Our target is the PTS transporter subunit EIIB from Bacillales, or possibly a single domain of it.

Target sequence: MKYEQLAKDILKNVGGKENINSVFHCITRLRFKLKDENIANTKEIEKLDGVISVIKSGGQYQVVIGNHVPDVFSAVLE

Starting binder, a nanobody, with residues numbered straight along the chain: QVQLQESGGGLEQPGGSLRLSCATSGVTLRIQDIGWYRQAPGKQRELVATFIDGRKAYYADFVEGRFTISRDNAKNTVYLQMNGLRPEDTAVYYCHALLDDDDGDYPEDYWGQGTQVTVSS

This is the structural model for those sequences.
């Protein structure tokens, strides 16, 4: 499934599971609370096929995916 | 109270056009996303087009360039111009707003009542 590779690439570029305090999703995006947002490679995440944009808001690192966000979220949890 | 009021649905022939409108009122939080979903009978609700973070328009792949989302901030209204309609576009179209507090911990989804779009086969 192509969403497993997208999840792996997002995890790598946010600094791995050790940099993640929490993650959940809303209808369009993954919402990470990262230990250190400076570790995340936002430019690489924005280039990934399936990522619409990255938004940093209110202490959240948001990766916008759209319709397939539940599938990507499930793969991230692995 | 947040209210979303859709209008503009109706019956069209294949290849036809419709313009949907969504008037918003009662908004007390920042609107992060605003746009359109649809639900055909027996199917799950799916995103059609939405503005992300107040600026960037996103379209589902099945739109294939046929629909255009736009807005008039003076009227607090978001539009969906639907061209090249096909029978598979038949669905109830819902306006959707994602409202977010400053923290983003409790995003809230608001939905209109829906407007029926029917494209004859």

Every structure here is computed, and every effect we discuss comes from how a structure prediction model rates the interface, not from a measurement at the bench.

The first variant carries a single swap in CDR3, the third binding loop: P107G. Put simply, the model predicts that P107G makes this binder stick to the target just as before, so the best design so far is unchanged. The binder's P107 packs on the target's F24, C26 and R31, while G107 only grazes R31. Q32 and D100 on the binder also lose contacts, including D100's salt bridge with the target's R31. In exchange, binder residues L98 and Y106 pack on C26 and F24, and D105 gains a backbone hydrogen bond to Q60. Perhaps these gains offset the losses.

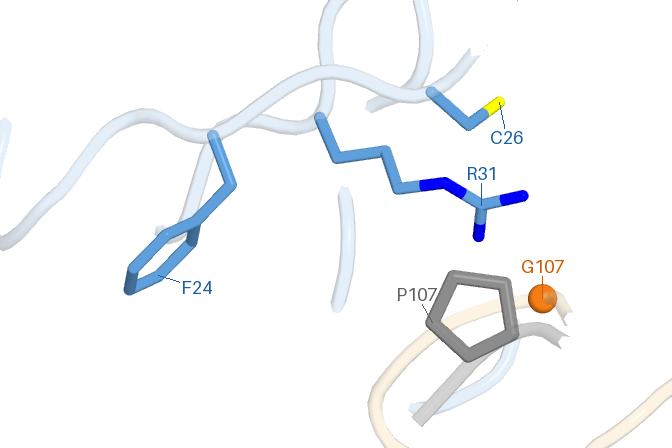
Close-up of P107G with the target's F24, C26 and R31; the old side chain is gray, the new one orange and the target's residues blue. The close-ups each come from a single predicted structure, whose polar contacts are dashed; the description keeps to bonds found in a majority of the models.

The next variant is D33G, in CDR1. D33G seems to diminish predicted affinity, and the swap is dropped. In the best design so far, the binder's D33 hydrogen-bonds to the target's T28 and forms a salt bridge with its R29. Glycine has no side chain to do either job, and the model finds no placement for it that we can trust. The likely reason is the lost negative charge opposite a positive arginine.

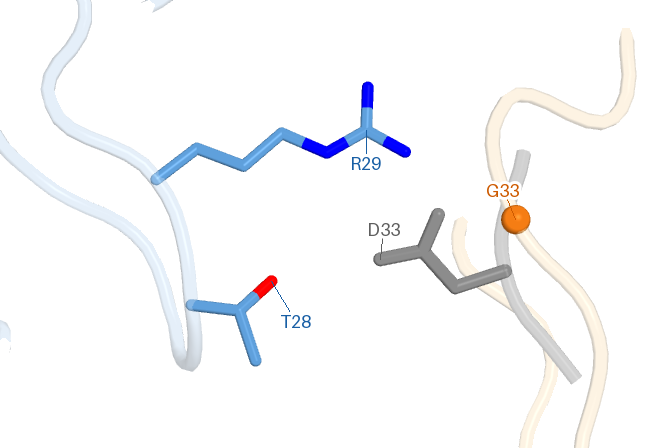
Close-up of D33G with the target's T28 and R29.

Now three swaps at once: Y58M in CDR2, with G104Q and D109N in CDR3. Honestly, the Y58M, G104Q, D109N mutant looks like a step backward in the prediction, and it is set aside. Before the change, the binder's Y58 packs on the target's I52, G104 makes backbone hydrogen bonds to R31 and Q60, and D109 just brushes I27. Afterwards, none of the three new residues has a reliable position. Losing the aromatic ring at 58 may contribute, but a triple swap can't tell us which change matters.

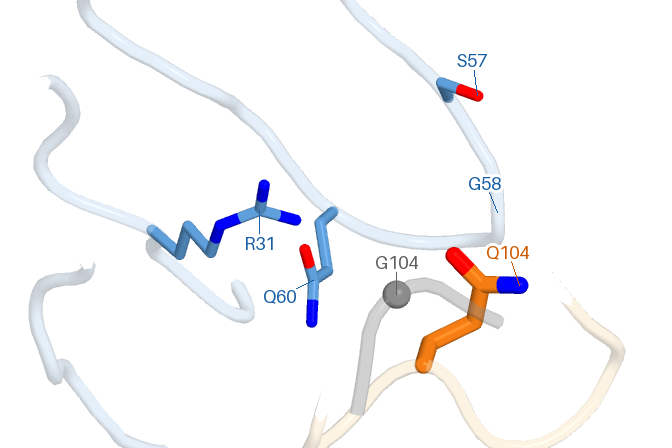
Close-up of G104Q with the target's R31, S57, G58 and Q60.

L98F, in CDR3, trades one hydrophobic side chain for a larger, aromatic one. Put simply, L98F is predicted to make this binder stick to the target less tightly, so L98 stays. In the best design so far, the binder's L98 lies only lightly against the target's C26, T28 and R31. The model can't place F98 with confidence, so there are no new contacts to read. One guess is that the bulkier ring fits poorly here.

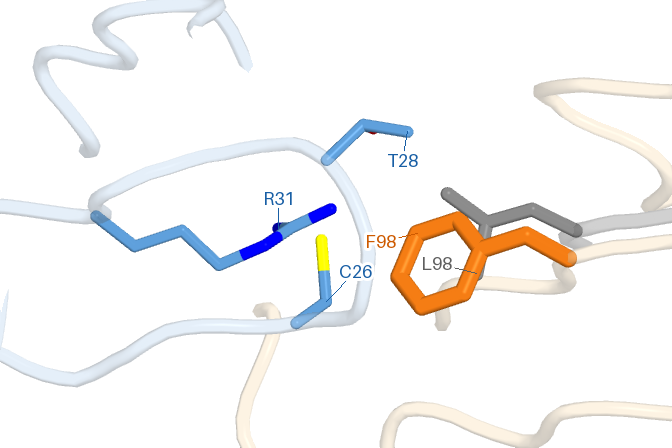
Close-up of L98F with the target's C26, T28 and R31.

D109L is another single swap in CDR3, this time from an acid to a hydrophobic residue. D109L seems to diminish affinity, according to the model, and D109 is kept. The binder's D109 makes only slight contact with the target's I27. On paper, leucine should suit an isoleucine neighbor, yet its pose is too uncertain to interpret. Perhaps the acid's charge matters more here than greasy contact would.

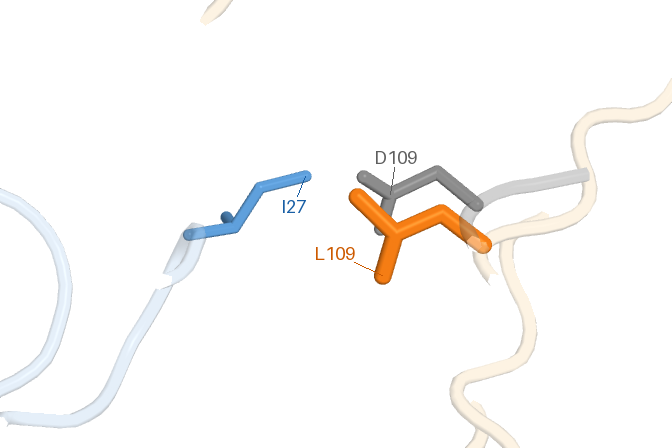
Close-up of D109L with the target's I27.

The next variant pairs D33Y in CDR1 with D100R in CDR3. Honestly, the D33Y, D100R mutant looks like a big step backward in predicted binding, and neither swap is carried forward. Both original residues are acids facing arginines: the binder's D33 pairs with the target's R29 and also hydrogen-bonds to T28, while D100 pairs with R31. Neither replacement settles into a dependable pose. D100R probably hurts by setting positive charge against positive charge, though the pair doesn't show how much each swap costs.

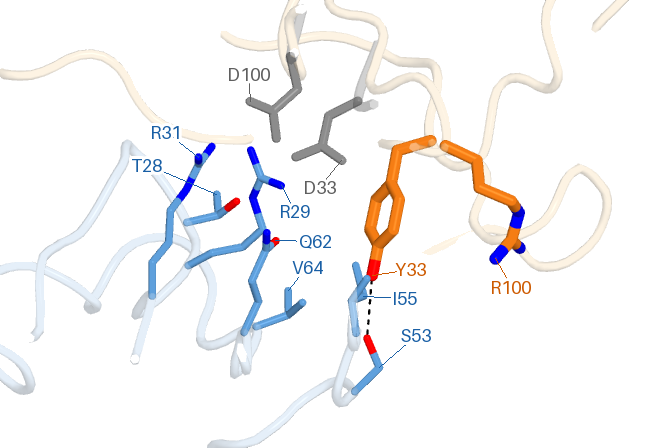
Close-up of D33Y and D100R with the target's T28, R29, R31, S53, I55, Q62 and V64.

Here we return to two familiar positions with Y58F in CDR2 and G104H in CDR3. Put simply, the model expects Y58F and G104H to make this binder stick to the target more tightly, and both join the best design so far. The binder's F58 still packs on the target's I52, as Y58 did. H104 keeps a backbone hydrogen bond to Q60, gives up the one to R31, and adds a side-chain hydrogen bond to S57 along with packing on S57 and Q60. Elsewhere, Y37, I52 and L98 on the binder gain contacts, while Q32 loses its grip on R29, R31 and Q62. A plausible reading is that histidine supplies a polar, ring-shaped side chain where glycine had none, but the two swaps aren't separated.

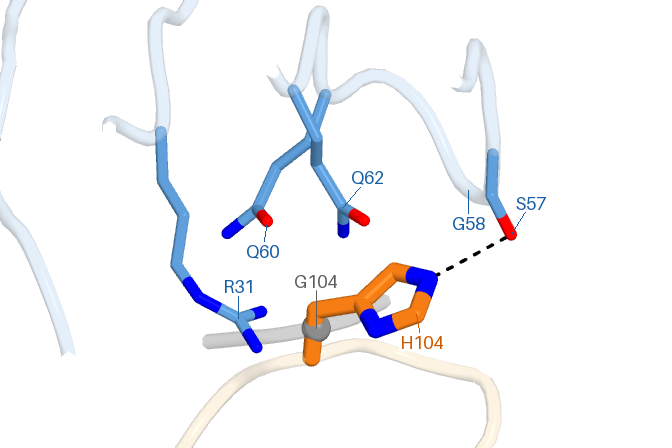
Close-up of G104H with the target's R31, S57, G58, Q60 and Q62.

D100F, in CDR3, replaces an acid with a large aromatic. D100F seems to diminish predicted affinity, so D100 remains. The binder's D100 had a salt bridge with the target's R31; F100 packs on G58 and Q60 instead. Q32 regains hydrogen bonds to R31 and Q62, but H104 loses its contacts with S57. The new packing probably doesn't repay the lost charge pairing.

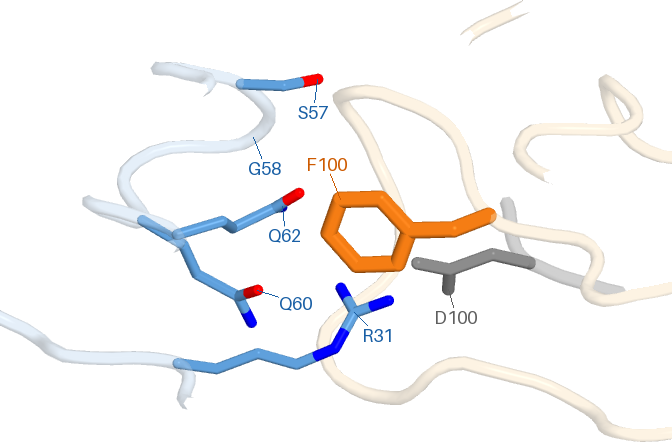
Close-up of D100F with the target's R31, S57, G58, Q60 and Q62.

D53F makes the same kind of exchange, acid for aromatic, but in CDR2. Honestly, the D53F mutant looks like an improvement, at least to the model, and it becomes the best design so far. The contacts make this a puzzle. The binder's D53 had a salt bridge with the target's R29 and packed on I55, whereas F53 holds no lasting contact with the target. Nearby, R55 on the binder gains hydrogen bonds to S53 and to the backbone of V54, and L98 packs on R29. Those gains may compensate, but the contacts don't settle the matter.

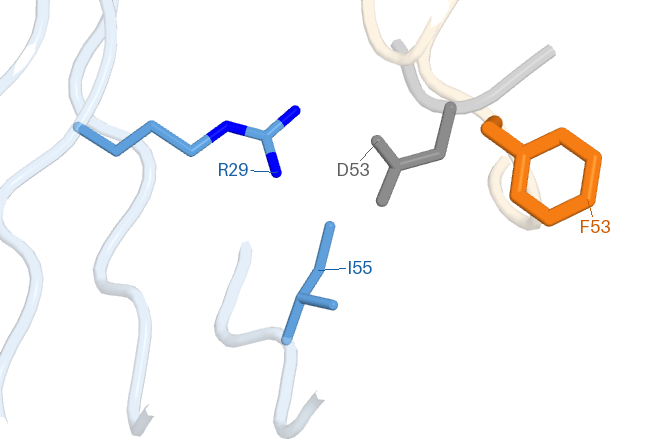
Close-up of D53F with the target's R29 and I55.

The next variant combines Q32W in CDR1 with D102K in CDR3. Put simply, Q32W and D102K together are predicted to make this binder stick to the target far less tightly, and both are rejected. Beforehand, the binder's Q32 merely grazes the target's R29, and D102 merely grazes G58. Neither new side chain can be placed reliably. Lysine brings positive charge to a surface that already has arginines, which may be part of the trouble, but we can't divide the blame.

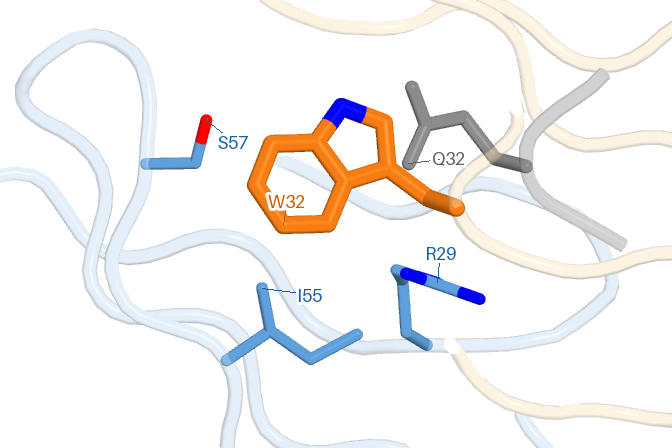
Close-up of Q32W with the target's R29, I55 and S57.

Now Q32W on its own. Q32W seems to diminish affinity, and by a lot in the model's view, so Q32 stays for now. Unlike the pair, this variant has readable contacts. The binder's W32 packs on the target's S57, and L47 packs on G66, but P107 loses its packing on F24 and C26. Perhaps the bulky tryptophan disturbs P107.

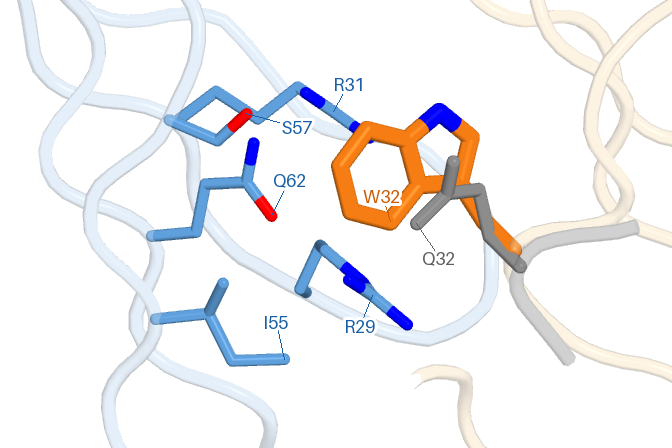
Close-up of Q32W with the target's R29, R31, I55, S57 and Q62.

R55L in CDR2 comes together with D102T in CDR3. Honestly, the R55L, D102T mutant looks like a large step backward in the prediction, and the best design so far is unchanged. The binder's R55 had hydrogen bonds to the target's S53 and to the backbone of V54, while D102 only skimmed G58. Leucine's side chain can't hydrogen-bond, which likely costs something. Both new residues lack a trustworthy pose, and D102T may share the blame.

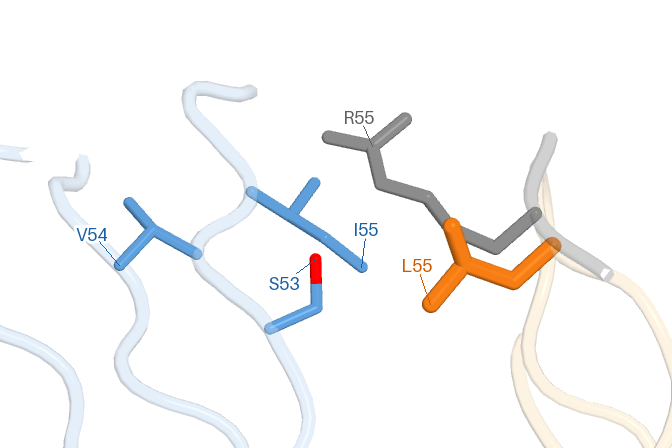
Close-up of R55L with the target's S53, V54 and I55.

Next come Q32D in CDR1 and P107N in CDR3. Put simply, the model has Q32D and P107N making this binder stick to the target much less tightly, so neither is kept. The binder's Q32 sits loosely by the target's R29, and P107 packs on F24, C26 and R31. An acid near R29 might sound helpful, but neither D32 nor N107 lands in a clear position. The contacts don't explain the size of the drop.

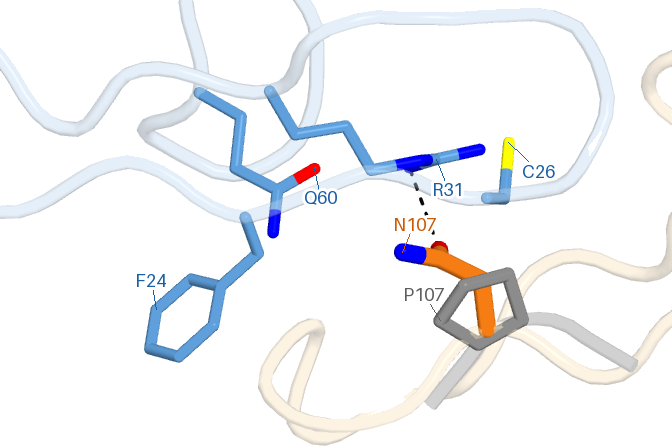
Close-up of P107N with the target's F24, C26, R31 and Q60.

F58G in CDR2 is tried alongside D100L in CDR3. F58G and D100L together seem to diminish predicted affinity severely, and both are discarded. The binder's F58 packs on the target's I52, and D100 has its salt bridge with R31. Glycine removes the ring, and leucine removes the charge. Either loss could plausibly hurt, but the model offers no firm pose for the new residues, and the pair leaves their shares unknown.

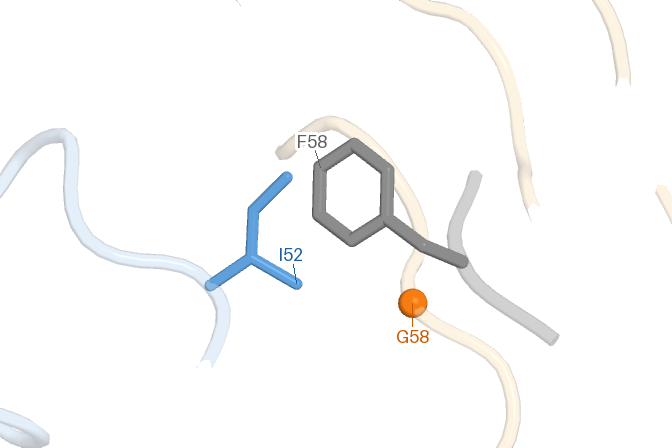
Close-up of F58G with the target's I52.

F53Y is a small swap in CDR2 that adds a hydroxyl to the ring. Honestly, the F53Y mutant looks like a wash in the model's eyes, so F53 stays in the best design so far. Neither the binder's F53 nor Y53 keeps a steady contact with the target. With the aromatic ring preserved and no partner for the added hydroxyl, little change is a reasonable result.

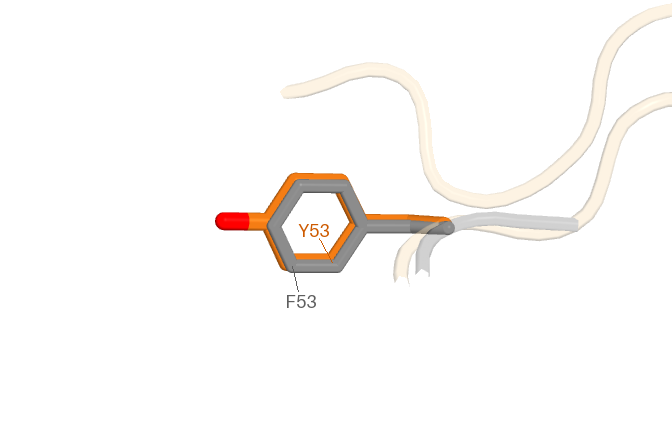
Close-up of F53Y, where no target residue is close enough to be drawn.

The following variant has three swaps: Q32W in CDR1, with D102K and P107T in CDR3. Put simply, Q32W, D102K and P107T are predicted to make this binder stick to the target far less tightly, and none is kept. The binder's W32 packs on the target's I55, and K102 finds no stable partner. T107 trades packing on F24, C26 and R31 for hydrogen bonds to R31 from both its backbone and its side chain. D105 loses its salt bridge with K33. These contacts don't account for so large a drop.

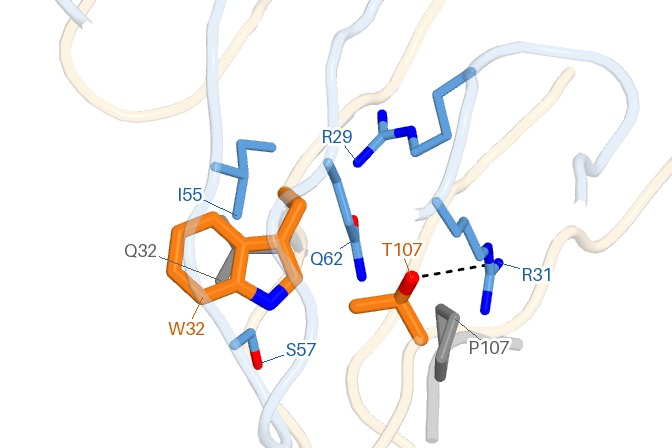
Close-up of P107T and Q32W with the old binder laid onto the new pose, showing the target's R29, R31, I55, S57 and Q62.

Another triple combines Q32W in CDR1, F53Y in CDR2 and L98V in CDR3. Q32W, F53Y and L98V together seem to diminish affinity greatly, again by prediction, and the best design so far holds. The binder's L98 had been packing on the target's C26 and R29. Valine is smaller and may fill that space less well, but Q32W also did badly alone. None of the three new residues has a dependable pose.

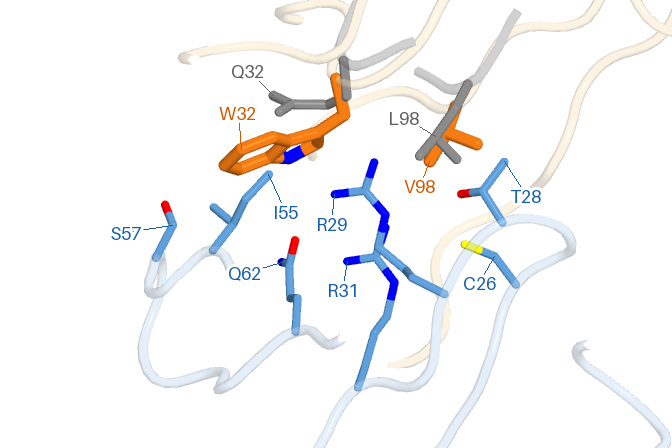
Close-up of L98V and Q32W with the target's C26, T28, R29, R31, I55, S57 and Q62.

This variant keeps Q32W and F53Y but pairs them with P107T in CDR3. Honestly, the Q32W, F53Y, P107T mutant looks like an improvement in the prediction, and all three swaps enter the best design so far. The binder's W32 packs on the target's S57, Y53 lightly touches I55, and T107 packs on R31. H104 gains hydrogen bonds to Q62 and the backbone of S57, plus packing on G58. The costs are L98's packing on R29 and D105's salt bridge with K33. Perhaps threonine at 107 accommodates W32 better than proline does, but P107T is never tested alone.

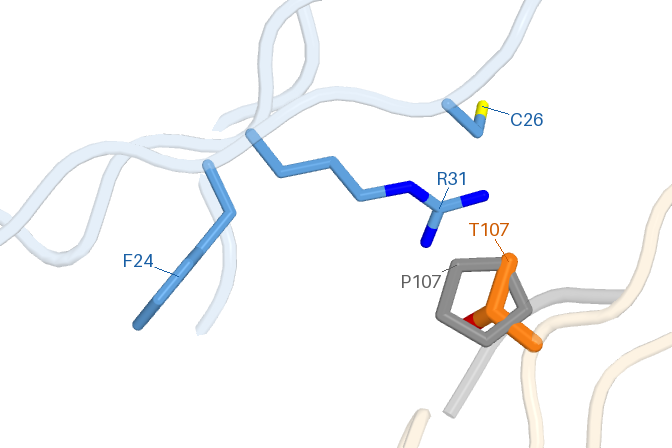
Close-up of P107T with the target's F24, C26 and R31.

Then come Y53D in CDR2 and, in CDR3, D100E and D109Y. Put simply, the model predicts that Y53D, D100E and D109Y make this binder stick to the target far less tightly, so all three are turned down. The binder's D109 now hydrogen-bonds to the backbone of the target's I27 and packs on it, and D100 holds its salt bridge with R31. Tyrosine removes the acid at 109, a plausible loss. Glutamate keeps the charge at 100 but is longer, and no new pose is clear enough to say whether that matters.

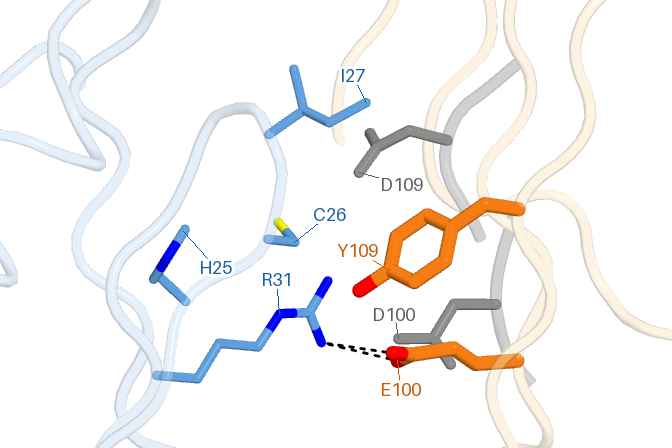
Close-up of D109Y and D100E with the target's H25, C26, I27 and R31.

The overall best is therefore the design with W32, Y53, F58, H104 and T107. It is predicted to bind far more tightly than the starting binder, though the model is only moderately confident in its interface.

Best design: QVQLQESGGGLEQPGGSLRLSCATSGVTLRIWDIGWYRQAPGKQRELVATFIYGRKAFYADFVEGRFTISRDNAKNTVYLQMNGLRPEDTAVYYCHALLDDDDHDYTEDYWGQGTQVTVSS

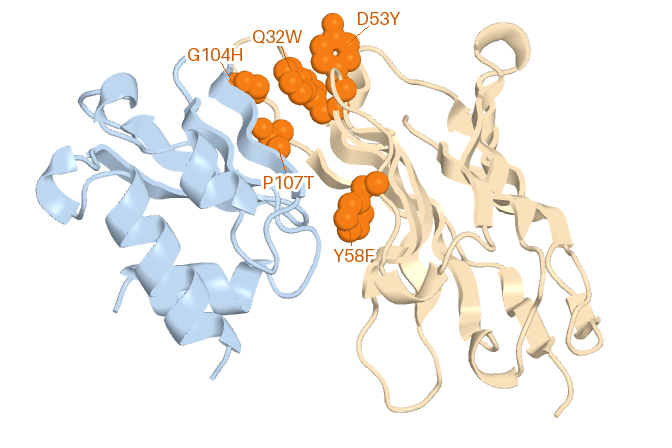
The whole complex, with the target in pale blue, the binder in pale orange and the side chains that differ from the start as orange spheres.

So what does this target want from a binder? Above all, the predictions favor acids facing its arginines: D33 toward R29 and D100 toward R31. Single swaps to D33G and D100F both weaken predicted binding, so avoid giving up those charges. Keep D109 beside I27 as well, since even a well-matched hydrophobic like leucine does worse there.

Position 58 favors an aromatic ring against I52, and position 98 favors leucine near C26. Phenylalanine at 98 does worse on its own, while valine fails only in company. Histidine at 104 looks useful for reaching S57, G58, Q60 and Q62, although it arrived together with Y58F. R55 is best left to its hydrogen bonds with S53 and V54, with the caution that R55L was tested only beside D102T. D102 itself barely touches the target, but both variants that changed it to lysine and the one that changed it to threonine fared badly, always with other swaps.

At 53, phenylalanine beats aspartate and tyrosine matches phenylalanine, for reasons the contacts leave open. Positions 32 and 107 seem to depend on their surroundings: tryptophan at 32 is harmful alone and helps only in the set with Y53 and T107. The predictions therefore favor testing such residues together, and not judging either from a single swap.